Engineer: The target is SnoaL-like domain-containing protein, from Gammaproteobacteria.
Target sequence: MMRLAIILLFSLLTPGVASADYDDSLSADIQAFLDIYAEAYNRQDYDTLLSMWDQDYPHPIYMAEEIDPPMHGWQRIRAYFNPKPGFTVLDGIRNEYSEVRANYLTDDLAIATYRLRFDIKVKRQKALSSWDRVMAVFRRENGQWKLMAYTEAPMSPLTMVRKMLQEQVPDDFSDYIKVQKEAATPK
Starting binder: DIIDFFKKVLTDKGLSSEEKIAALRAYSAEQSRRLAKSKDPEEGRFLAHLLSRLFGGSVEYLREQDQ

The predicted pose of the binder on its target:
Amino acid sequence: MMRLAIILLFSLLTPGVASADYDDSLSADIQAFLDIYAEAYNRQDYDTLLSMWDQDYPHPIYMAEEIDPPMHGWQRIRAYFNPKPGFTVLDGIRNEYSEVRANYLTDDLAIATYRLRFDIKVKRQKALSSWDRVMAVFRRENGQWKLMAYTEAPMSPLTMVRKMLQEQVPDDFSDYIKVQKEAATPK
Amino acid sequence: DIIDFFKKVLTDKGLSSEEKIAALRAYSAEQSRRLAKSKDPEEGRFLAHLLSRLFGGSVEYLREQDQ
Repeated sequence: MMRLAIILLFSLLTPGVASADYDDSLSADIQAFLDIYAEAYNRQDYDTLLSMWDQDYPHPIYMAEEIDPPMHGWQRIRAYFNPKPGFTVLDGIRNEYSEVRANYLTDDLAIATYRLRFDIKVKRQKALSSWDRVMAVFRRENGQWKLMAYTEAPMSPLTMVRKMLQEQVPDDFSDYIKVQKEAATPK
Repeated sequence: DIIDFFKKVLTDKGLSSEEKIAALRAYSAEQSRRLAKSKDPEEGRFLAHLLSRLFGGSVEYLREQDQ
């Protein structure tokens, strides 16, 4: 009796994570999509990355935190992911997605929020790490989820400065960049 | 390096908040002029975004420390 009550009470301590506000199964499916998407992004494999967007949808949206106005349409979004000839490739990028909370809008449309954590290395600057809150829309085509719209909501400038003074880039990021560059170099 | 300069100024115990803001403003203005001449427009856009957020956040941070 006492042990059953403790187990039930522990289960009640996590009701907000379980199912009241979002779909656990859908959230796991979107997380799996984002893991593959992150790996493509982190290799700078833009062909794979763009193939994970819904190419049959004519009005994609990408709201990156540093871009004003928001990017509408395939021409703008392809240029963002596949830079012009002569554009310098980032020294390294590592995106990680977590805390996916998704719901169906229809049987084949999903909306989700999640956290993007990223490390980046731009020329002549120290590497930096930061976070965005994301809201994104997905459509399922032939049993596969595809991106339709993506929005980054950065942390406040005050929060960013506090983290800059406290956080360091993870010490494995330099080695991560080296491994990624070696894997990308043909022999 | 932008981040190193902001960290150095914000942690300098020898500067008042007003002196820190003046130093960060002057640095941000100089870096913005250099970035406007950048050969890599995407890098320039990203670094200008970073400068803007770091300066605004630094002013708020210093005001908070003064309370």
Every structure here, and every gain, loss or lack of change, is a computed estimate rather than a measurement. The first design makes four substitutions in the binder: I2S and L10Y on helix 1, L54V and E64V on helix 3. How does it compare with the start?

Analyst: It shows a large predicted loss, so the starting design remains the working design. There, I2 bonds through its backbone to the target's Q125 and also packs against it, L10 packs on the target's L165, L54 fills in against M160 and M164, and E64 forms a salt bridge with R162. The model finds no reliable placement for the new version, so its contacts can't be read. A likely factor is the loss of greasy bulk and of one charge pair together, but nothing separates the four.

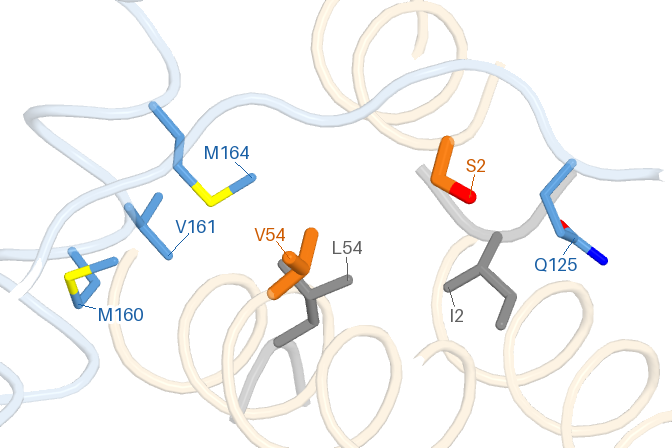
Close-up of I2S and L54V, with old side chains in gray, new ones in orange, and the target's Q125, M160, V161 and M164 in blue. Here and below, any dashes link polar atoms that lie close in one sampled model; the description keeps to bonds found in a majority of the models.

Engineer: Next, L47E and L54Q, both on helix 3. What happens?

Analyst: The modelled interaction gets weaker. In the working design, L47 rests on the target's Q125. E47 keeps that contact, adds a hydrogen bond to Q125 and forms a salt bridge with R124. Q54, however, touches only M160 where L54 also reached M164, and the binder's E43 loses its packing on V122. Perhaps a polar side chain facing methionines costs more than the new charge pair returns. The working design is unchanged.

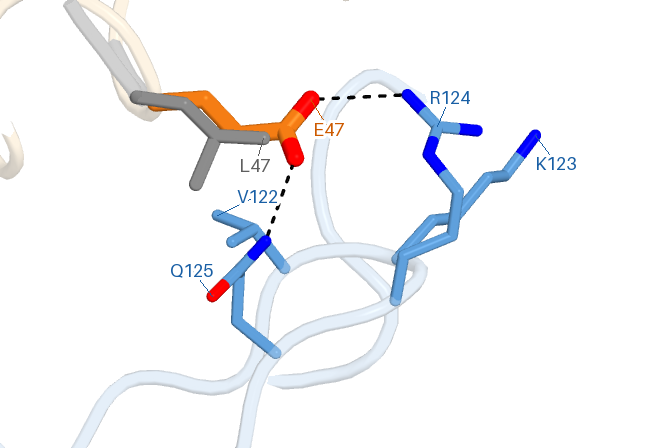
Close-up of L47E beside the target's V122, K123, R124 and Q125.

Engineer: Now K7H on helix 1, with E42L and F46S on helix 3?

Analyst: A predicted loss, and nothing carries forward. K7 packs on the target's M164, while H7 shifts to L165. E42 leans on F87, but L42 makes only loose contact with Y80. F46 packs against I120 and V122; S46 merely grazes E66. Serine is probably too small and polar to replace phenylalanine on that greasy patch, though the other two substitutions may contribute.

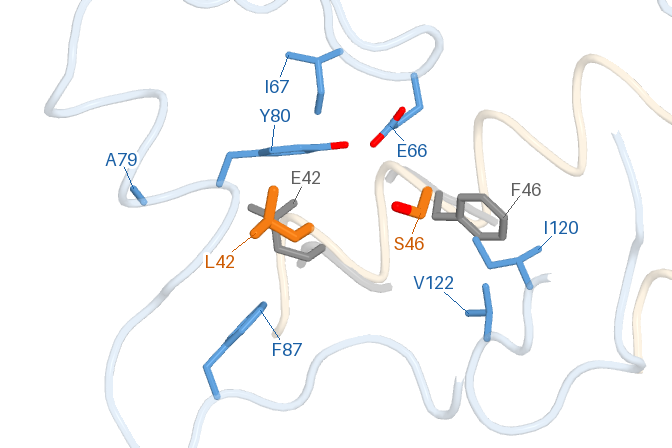
Close-up of E42L and F46S, with the target's E66, I67, A79, Y80, F87, I120 and V122.

Engineer: The next design combines I3Q on helix 1, D40L in the loop before helix 3, and R53K and Y61F on helix 3. Does it help?

Analyst: No, the prediction is for weaker binding, and the working design stands. R53 packs on the target's P154, P157 and M160 and hydrogen-bonds to the backbone of M155. K53 gains a salt bridge with E65 but keeps only the M160 packing. Q3 still packs on M164 and adds L128, L40 stays on F87, and F61 holds all of Y61's contacts while adding R162. The plainest deficit is at position 53, where lysine may not replace arginine's broad, flat end group.

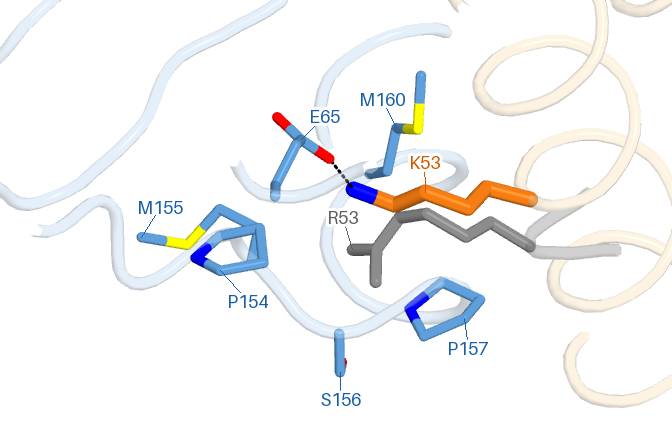
Close-up of R53K, with the target's E65, P154, M155, S156, P157 and M160.

Engineer: What about D4S on helix 1 with L47I on helix 3?

Analyst: The prediction barely moves, so neither substitution is adopted. D4 packs on the target's K126 and pairs with its charge; S4 keeps a hydrogen bond to K126. I47 packs on Q125 just as L47 does. The hydrogen bond may partly stand in for the salt bridge, and isoleucine is about as large and greasy as leucine.

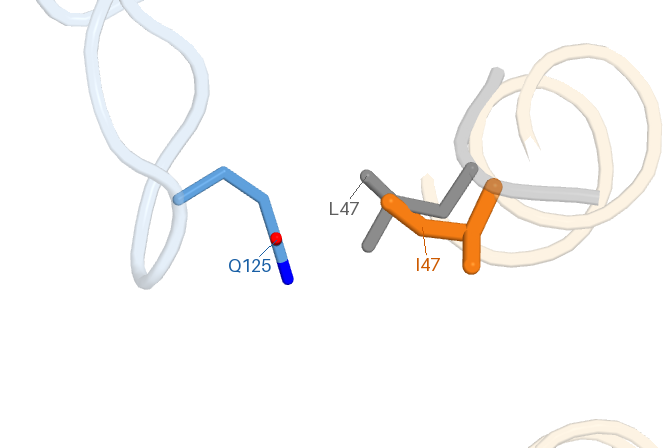
Close-up of L47I beside the target's Q125.

Engineer: Then D1W at the binder's first residue, together with L54Y on helix 3?

Analyst: This one is a predicted loss, and the working design stays put. D1 packs on the target's Q125 and K126 and hydrogen-bonds to the K126 backbone; W1 keeps only the Q125 packing. Y54 still packs on M160 and M164, but the binder's F46 loses V122. Replacing an acid beside a lysine with a neutral ring plausibly hurts, although the bulkier residue at 54 could share the blame.

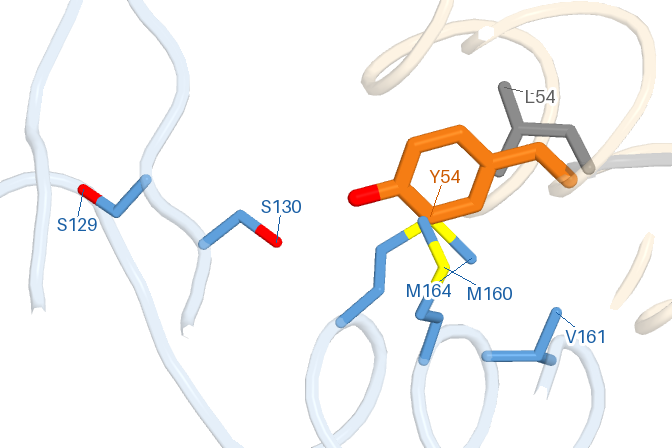
Close-up of L54Y, with the target's S129, S130, M160, V161 and M164.

Engineer: Four at once: K7R on helix 1, then E42F, E43K and E60D on helix 3. Where does that land?

Analyst: Level with the working design, which therefore stays. R7 trades K7's packing on the target's M164 for a hydrogen bond to that residue's backbone. F42 moves from F87 to L90, K43 loses E43's firm hold on V122, and D60 keeps the L158 contact. Elsewhere, the binder's F46 lets go of V122 and L54 of M164. With so many contacts lost, the contacts alone don't explain why the result holds steady.

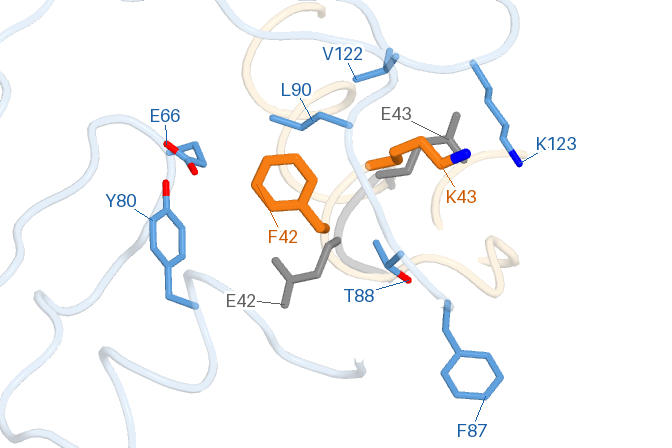
Close-up of E42F and E43K, with the target's E66, Y80, F87, T88, L90, V122 and K123.

Engineer: And F46I with H49Y, one turn apart on helix 3?

Analyst: No real change is predicted, and neither is carried forward. I46 touches the target's V89, L90 and V122 only lightly, where F46 packs firmly on I120 and V122. Y49 keeps H49's hydrogen bond to E65 and its packing on E65 and E66, and adds a hydrogen bond to the E65 backbone. The smaller side chain at 46 may cost about what tyrosine returns, but the pair can't settle that.

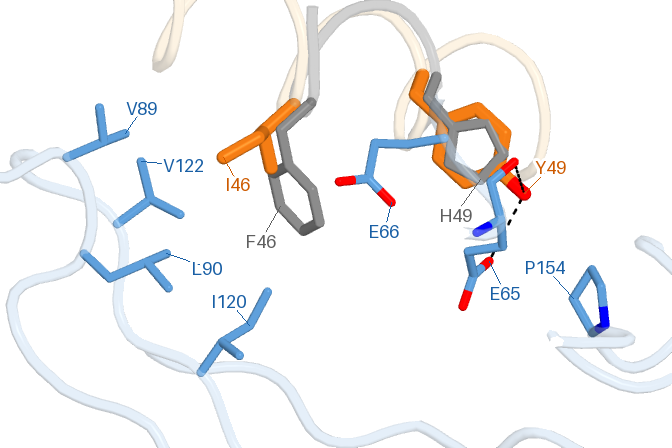
Close-up of F46I and H49Y, with the target's E65, E66, V89, L90, I120, V122 and P154.

Engineer: The following design has I2L on helix 1 and E43K, F46R and G57A on helix 3. What does the model say?

Analyst: A large predicted loss; the working design is kept. No dependable pose emerges, so only the old contacts are known: I2 on the target's Q125, E43 on V122, F46 on I120 and V122, and G57 lightly against P157, L158 and V161. Putting a charged arginine where phenylalanine meets isoleucine and valine is a plausible cause, but the design doesn't isolate it.

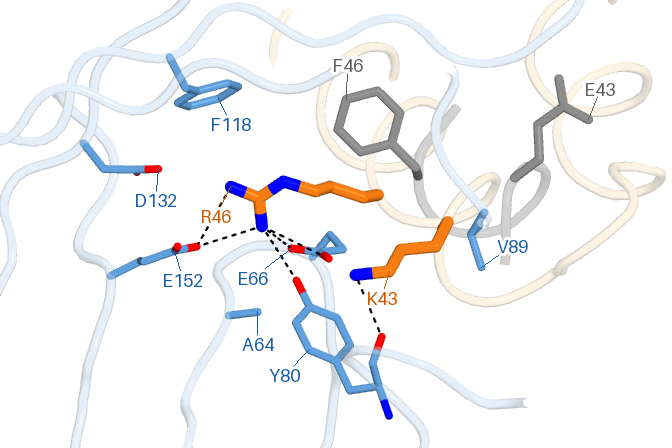
Close-up of E43K and F46R, with the target's A64, E66, Y80, V89, F118, D132 and E152.

Engineer: Back to positions 46 and 49, this time with F46L and H49I?

Analyst: Again the predicted loss is large, and again there is no trustworthy pose to read. The working design keeps F46 on the target's I120 and V122, and H49 hydrogen-bonded to E65. Isoleucine can't make a side-chain hydrogen bond, so losing that link to E65 is a reasonable suspect. Leucine at 46 isn't cleared, since the two arrive together.

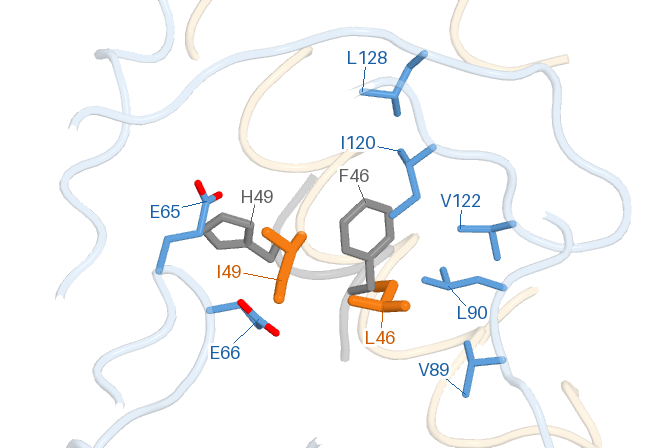
Close-up of F46L and H49I, with the target's E65, E66, V89, L90, I120, V122 and L128.

Engineer: D1E at the start of the chain, F6W on helix 1, and R53E and L54V on helix 3?

Analyst: Modelled binding falls sharply, and the working design remains. The pose is too uncertain to show new contacts. At stake are D1's hold on the target's Q125 and K126, F6's packing on M164, R53's grip around P154 to M160, and L54's contact with M160 and M164. Reversing the charge at 53 and trimming 54 may both hurt, but four substitutions leave the cause open.

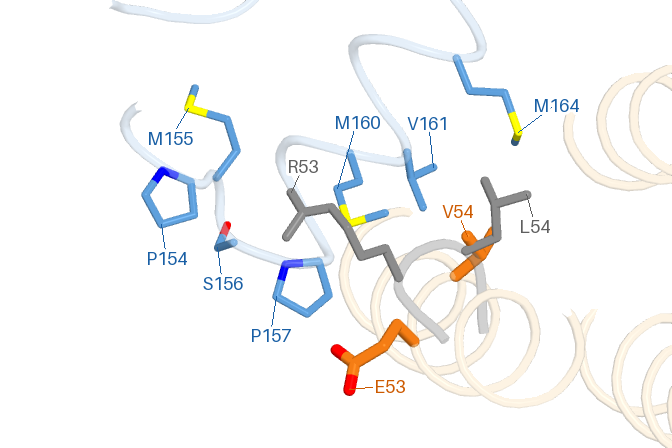
Close-up of R53E and L54V, with the target's P154, M155, S156, P157, M160, V161 and M164.

Engineer: R53E returns, now with K7E on helix 1 and E60Q on helix 3. Any different?

Analyst: The loss is smaller this time, but it is still a predicted loss, so the working design holds. E7 gains a salt bridge with the target's K126 and keeps M164. Q60 stays on L158. E53 keeps M160 but gives up P154, P157 and the hydrogen bond to the M155 backbone, while the binder's F6 loses M164. Glutamate is shorter than arginine and probably can't span the same surface.

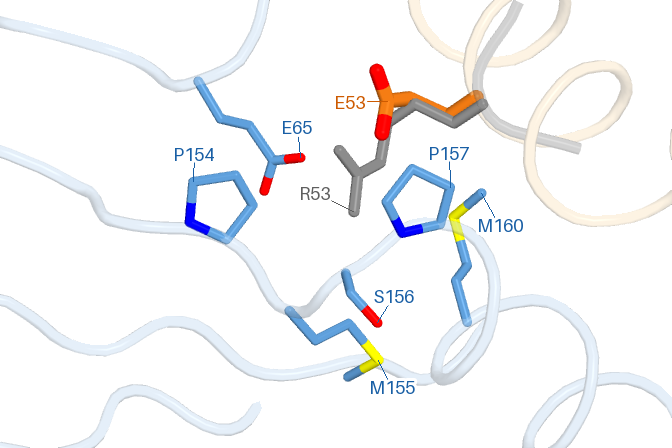
Close-up of R53E, with the target's E65, P154, M155, S156, P157 and M160.

Engineer: Next is K7Q on helix 1 with H49Y on helix 3. How does that pair do?

Analyst: The modelled interaction gets stronger, and both substitutions carry forward. Q7 keeps K7's packing on the target's M164 and adds hydrogen bonds to K126 and to the M164 backbone. Y49 retains the hydrogen bond to E65 and the packing on E65 and E66. Removing a positive charge near K126 probably helps, though the share owed to each substitution is unknown.

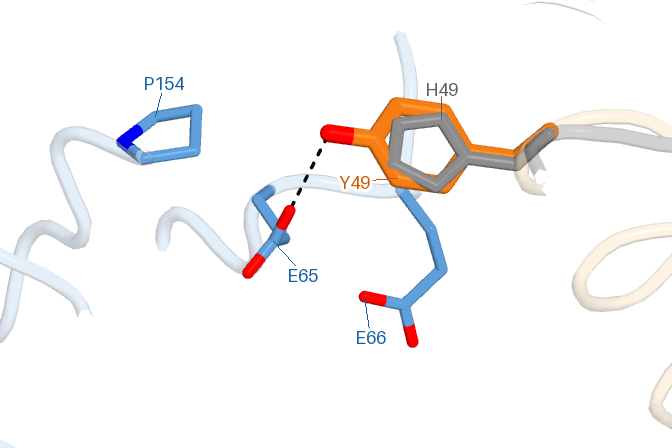
Close-up of H49Y, with the target's E65, E66 and P154.

Engineer: Building on that, I3Q and Q7E on helix 1, R53T and S58N on helix 3?

Analyst: A large predicted loss, so the working design keeps Q7 and Y49 and takes nothing new. In it, I3 packs on the target's K126, L128 and M164, Q7 holds K126 and M164, R53 spans P154 to M160, and S58 only brushes V161. The new version has no convincing pose. Threonine is much smaller than arginine and glutamine more polar than isoleucine, so either could plausibly weaken the fit.

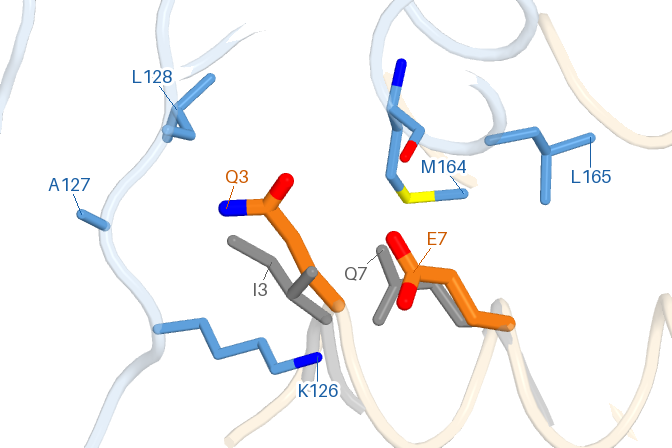
Close-up of I3Q and Q7E, the variant laid onto the earlier design's pose, with the target's K126, A127, L128, M164 and L165.

Engineer: T11R at helix 1, K39P in the loop before helix 3, and G56T on helix 3?

Analyst: A predicted gain, and all three join the working design. T11 barely meets the target's L165, whereas R11 packs on it and hydrogen-bonds to its backbone. T56 now packs on P157, which G56 only skims. Position 39 has no steady target contact before or after. Longer or larger side chains at two sparsely used spots are the likely benefit, but the effect of K39P can't be separated.

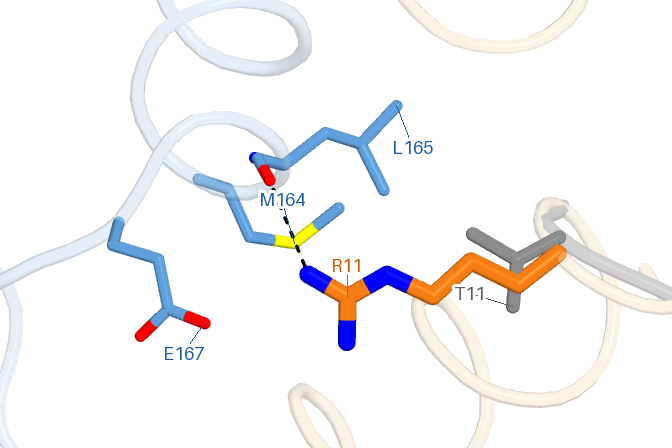
Close-up of T11R, with the target's M164, L165 and E167.

Engineer: From there, I2T and L10I on helix 1, T56Y and E60F on helix 3?

Analyst: Modelled binding drops heavily, and the working design is unchanged. T2 keeps the backbone hydrogen bond to the target's Q125, I10 still packs on L165 and F60 on L158. But Y56 has only a weak touch on P157, and other binder residues slip: R11 loses its packing on L165, L47 on Q125 and R53 on P154. The bulk of tyrosine may not suit position 56, yet these contacts don't fully account for so large a fall.

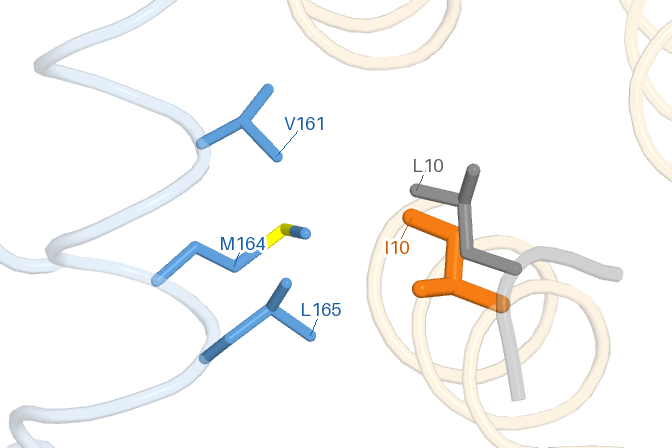
Close-up of L10I, with the target's V161, M164 and L165.

Engineer: Now Q31T and S32V on helix 2, D40N in the loop, and G44A on helix 3?

Analyst: The prediction improves, and all four are kept. D40 packs on the target's F87; N40 does too, and adds hydrogen bonds to the backbones of G86 and T88. Nearby, the binder's P41 gains packing on F87 and F46 on V89. Positions 31, 32 and 44 have no steady target contact in either version. Asparagine's neutral, polar side chain seems to suit this loop, but the other three may matter through the binder's own fold.

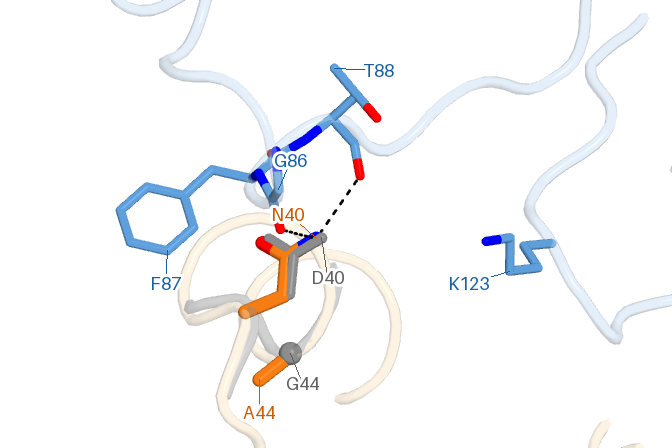
Close-up of D40N and G44A, with the target's G86, F87, T88 and K123.

Engineer: And R53M with Y61L, both on helix 3?

Analyst: A predicted loss, so the working design stands. M53 keeps the target's P157 and M160 but drops P154 and the hydrogen bond to the M155 backbone. L61 holds L158 and loses V161 and L165. The binder's I3 also loses L128, and N40 both of its backbone hydrogen bonds. Methionine can't form arginine's hydrogen bond, and leucine lacks tyrosine's ring, which plausibly explains the direct losses.

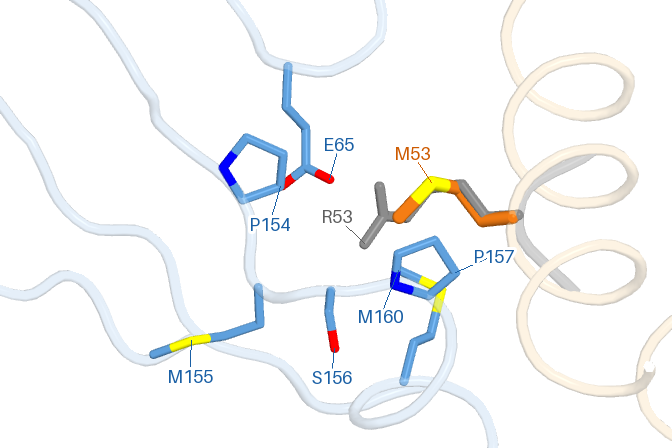
Close-up of R53M, with the target's E65, P154, M155, S156, P157 and M160.

Engineer: Which design finishes best, and what does it carry?

Analyst: The best is the working design with K7Q, T11R, Q31T, S32V, K39P, D40N, G44A, H49Y and G56T. Its predicted gain over the start is large, and its modelled interface is confident.
Best design: DIIDFFQKVLRDKGLSSEEKIAALRAYSAETVRRLAKSPNPEEARFLAYLLSRLFTGSVEYLREQDQ

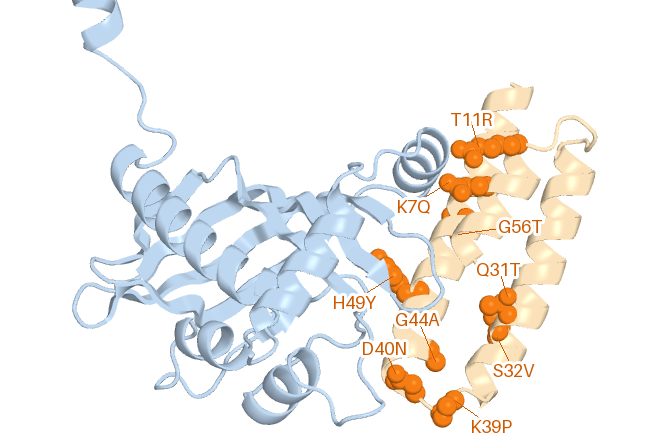
The whole final complex, with the target in pale blue, the binder in pale orange, and side chains that differ from the start as orange spheres.

Engineer: So what does this target want from a binder?

Analyst: The predictions favor a greasy core with polar contacts around it. On helix 1, I3, F6 and L10 face the target's L128, M164 and L165, and on helix 3, L54 and Y61 extend that patch across M160, L158 and V161. Every design that changes I2, I3, L10, L54 or Y61 loses ground, though always alongside other substitutions. Position 46 favors a large greasy residue: phenylalanine is the safest choice, isoleucine is tolerated in one pairing, and serine and arginine appear only in losing designs.

Around that core, chemistry should match the neighbor. An acid at 1 or 4 suits the target's K126, although serine at 4 costs little in its one pairing. Glutamine at 7 and asparagine at 40 come with gains, as does arginine at 11, which in the final model also pairs with the target's E167. Tyrosine at 49 keeps the link to E65. R53 deserves the most protection: lysine, glutamate, threonine and methionine all appear only in weaker designs, and where a pose can be read, each gives up part of its hold on P154, M155 and P157.

What to avoid, then, is polar or undersized residues against the methionine and leucine patch, replacing R53, and assuming that one new salt bridge will repay lost packing. Since the substitutions always come in groups, these remain leanings to test one at a time.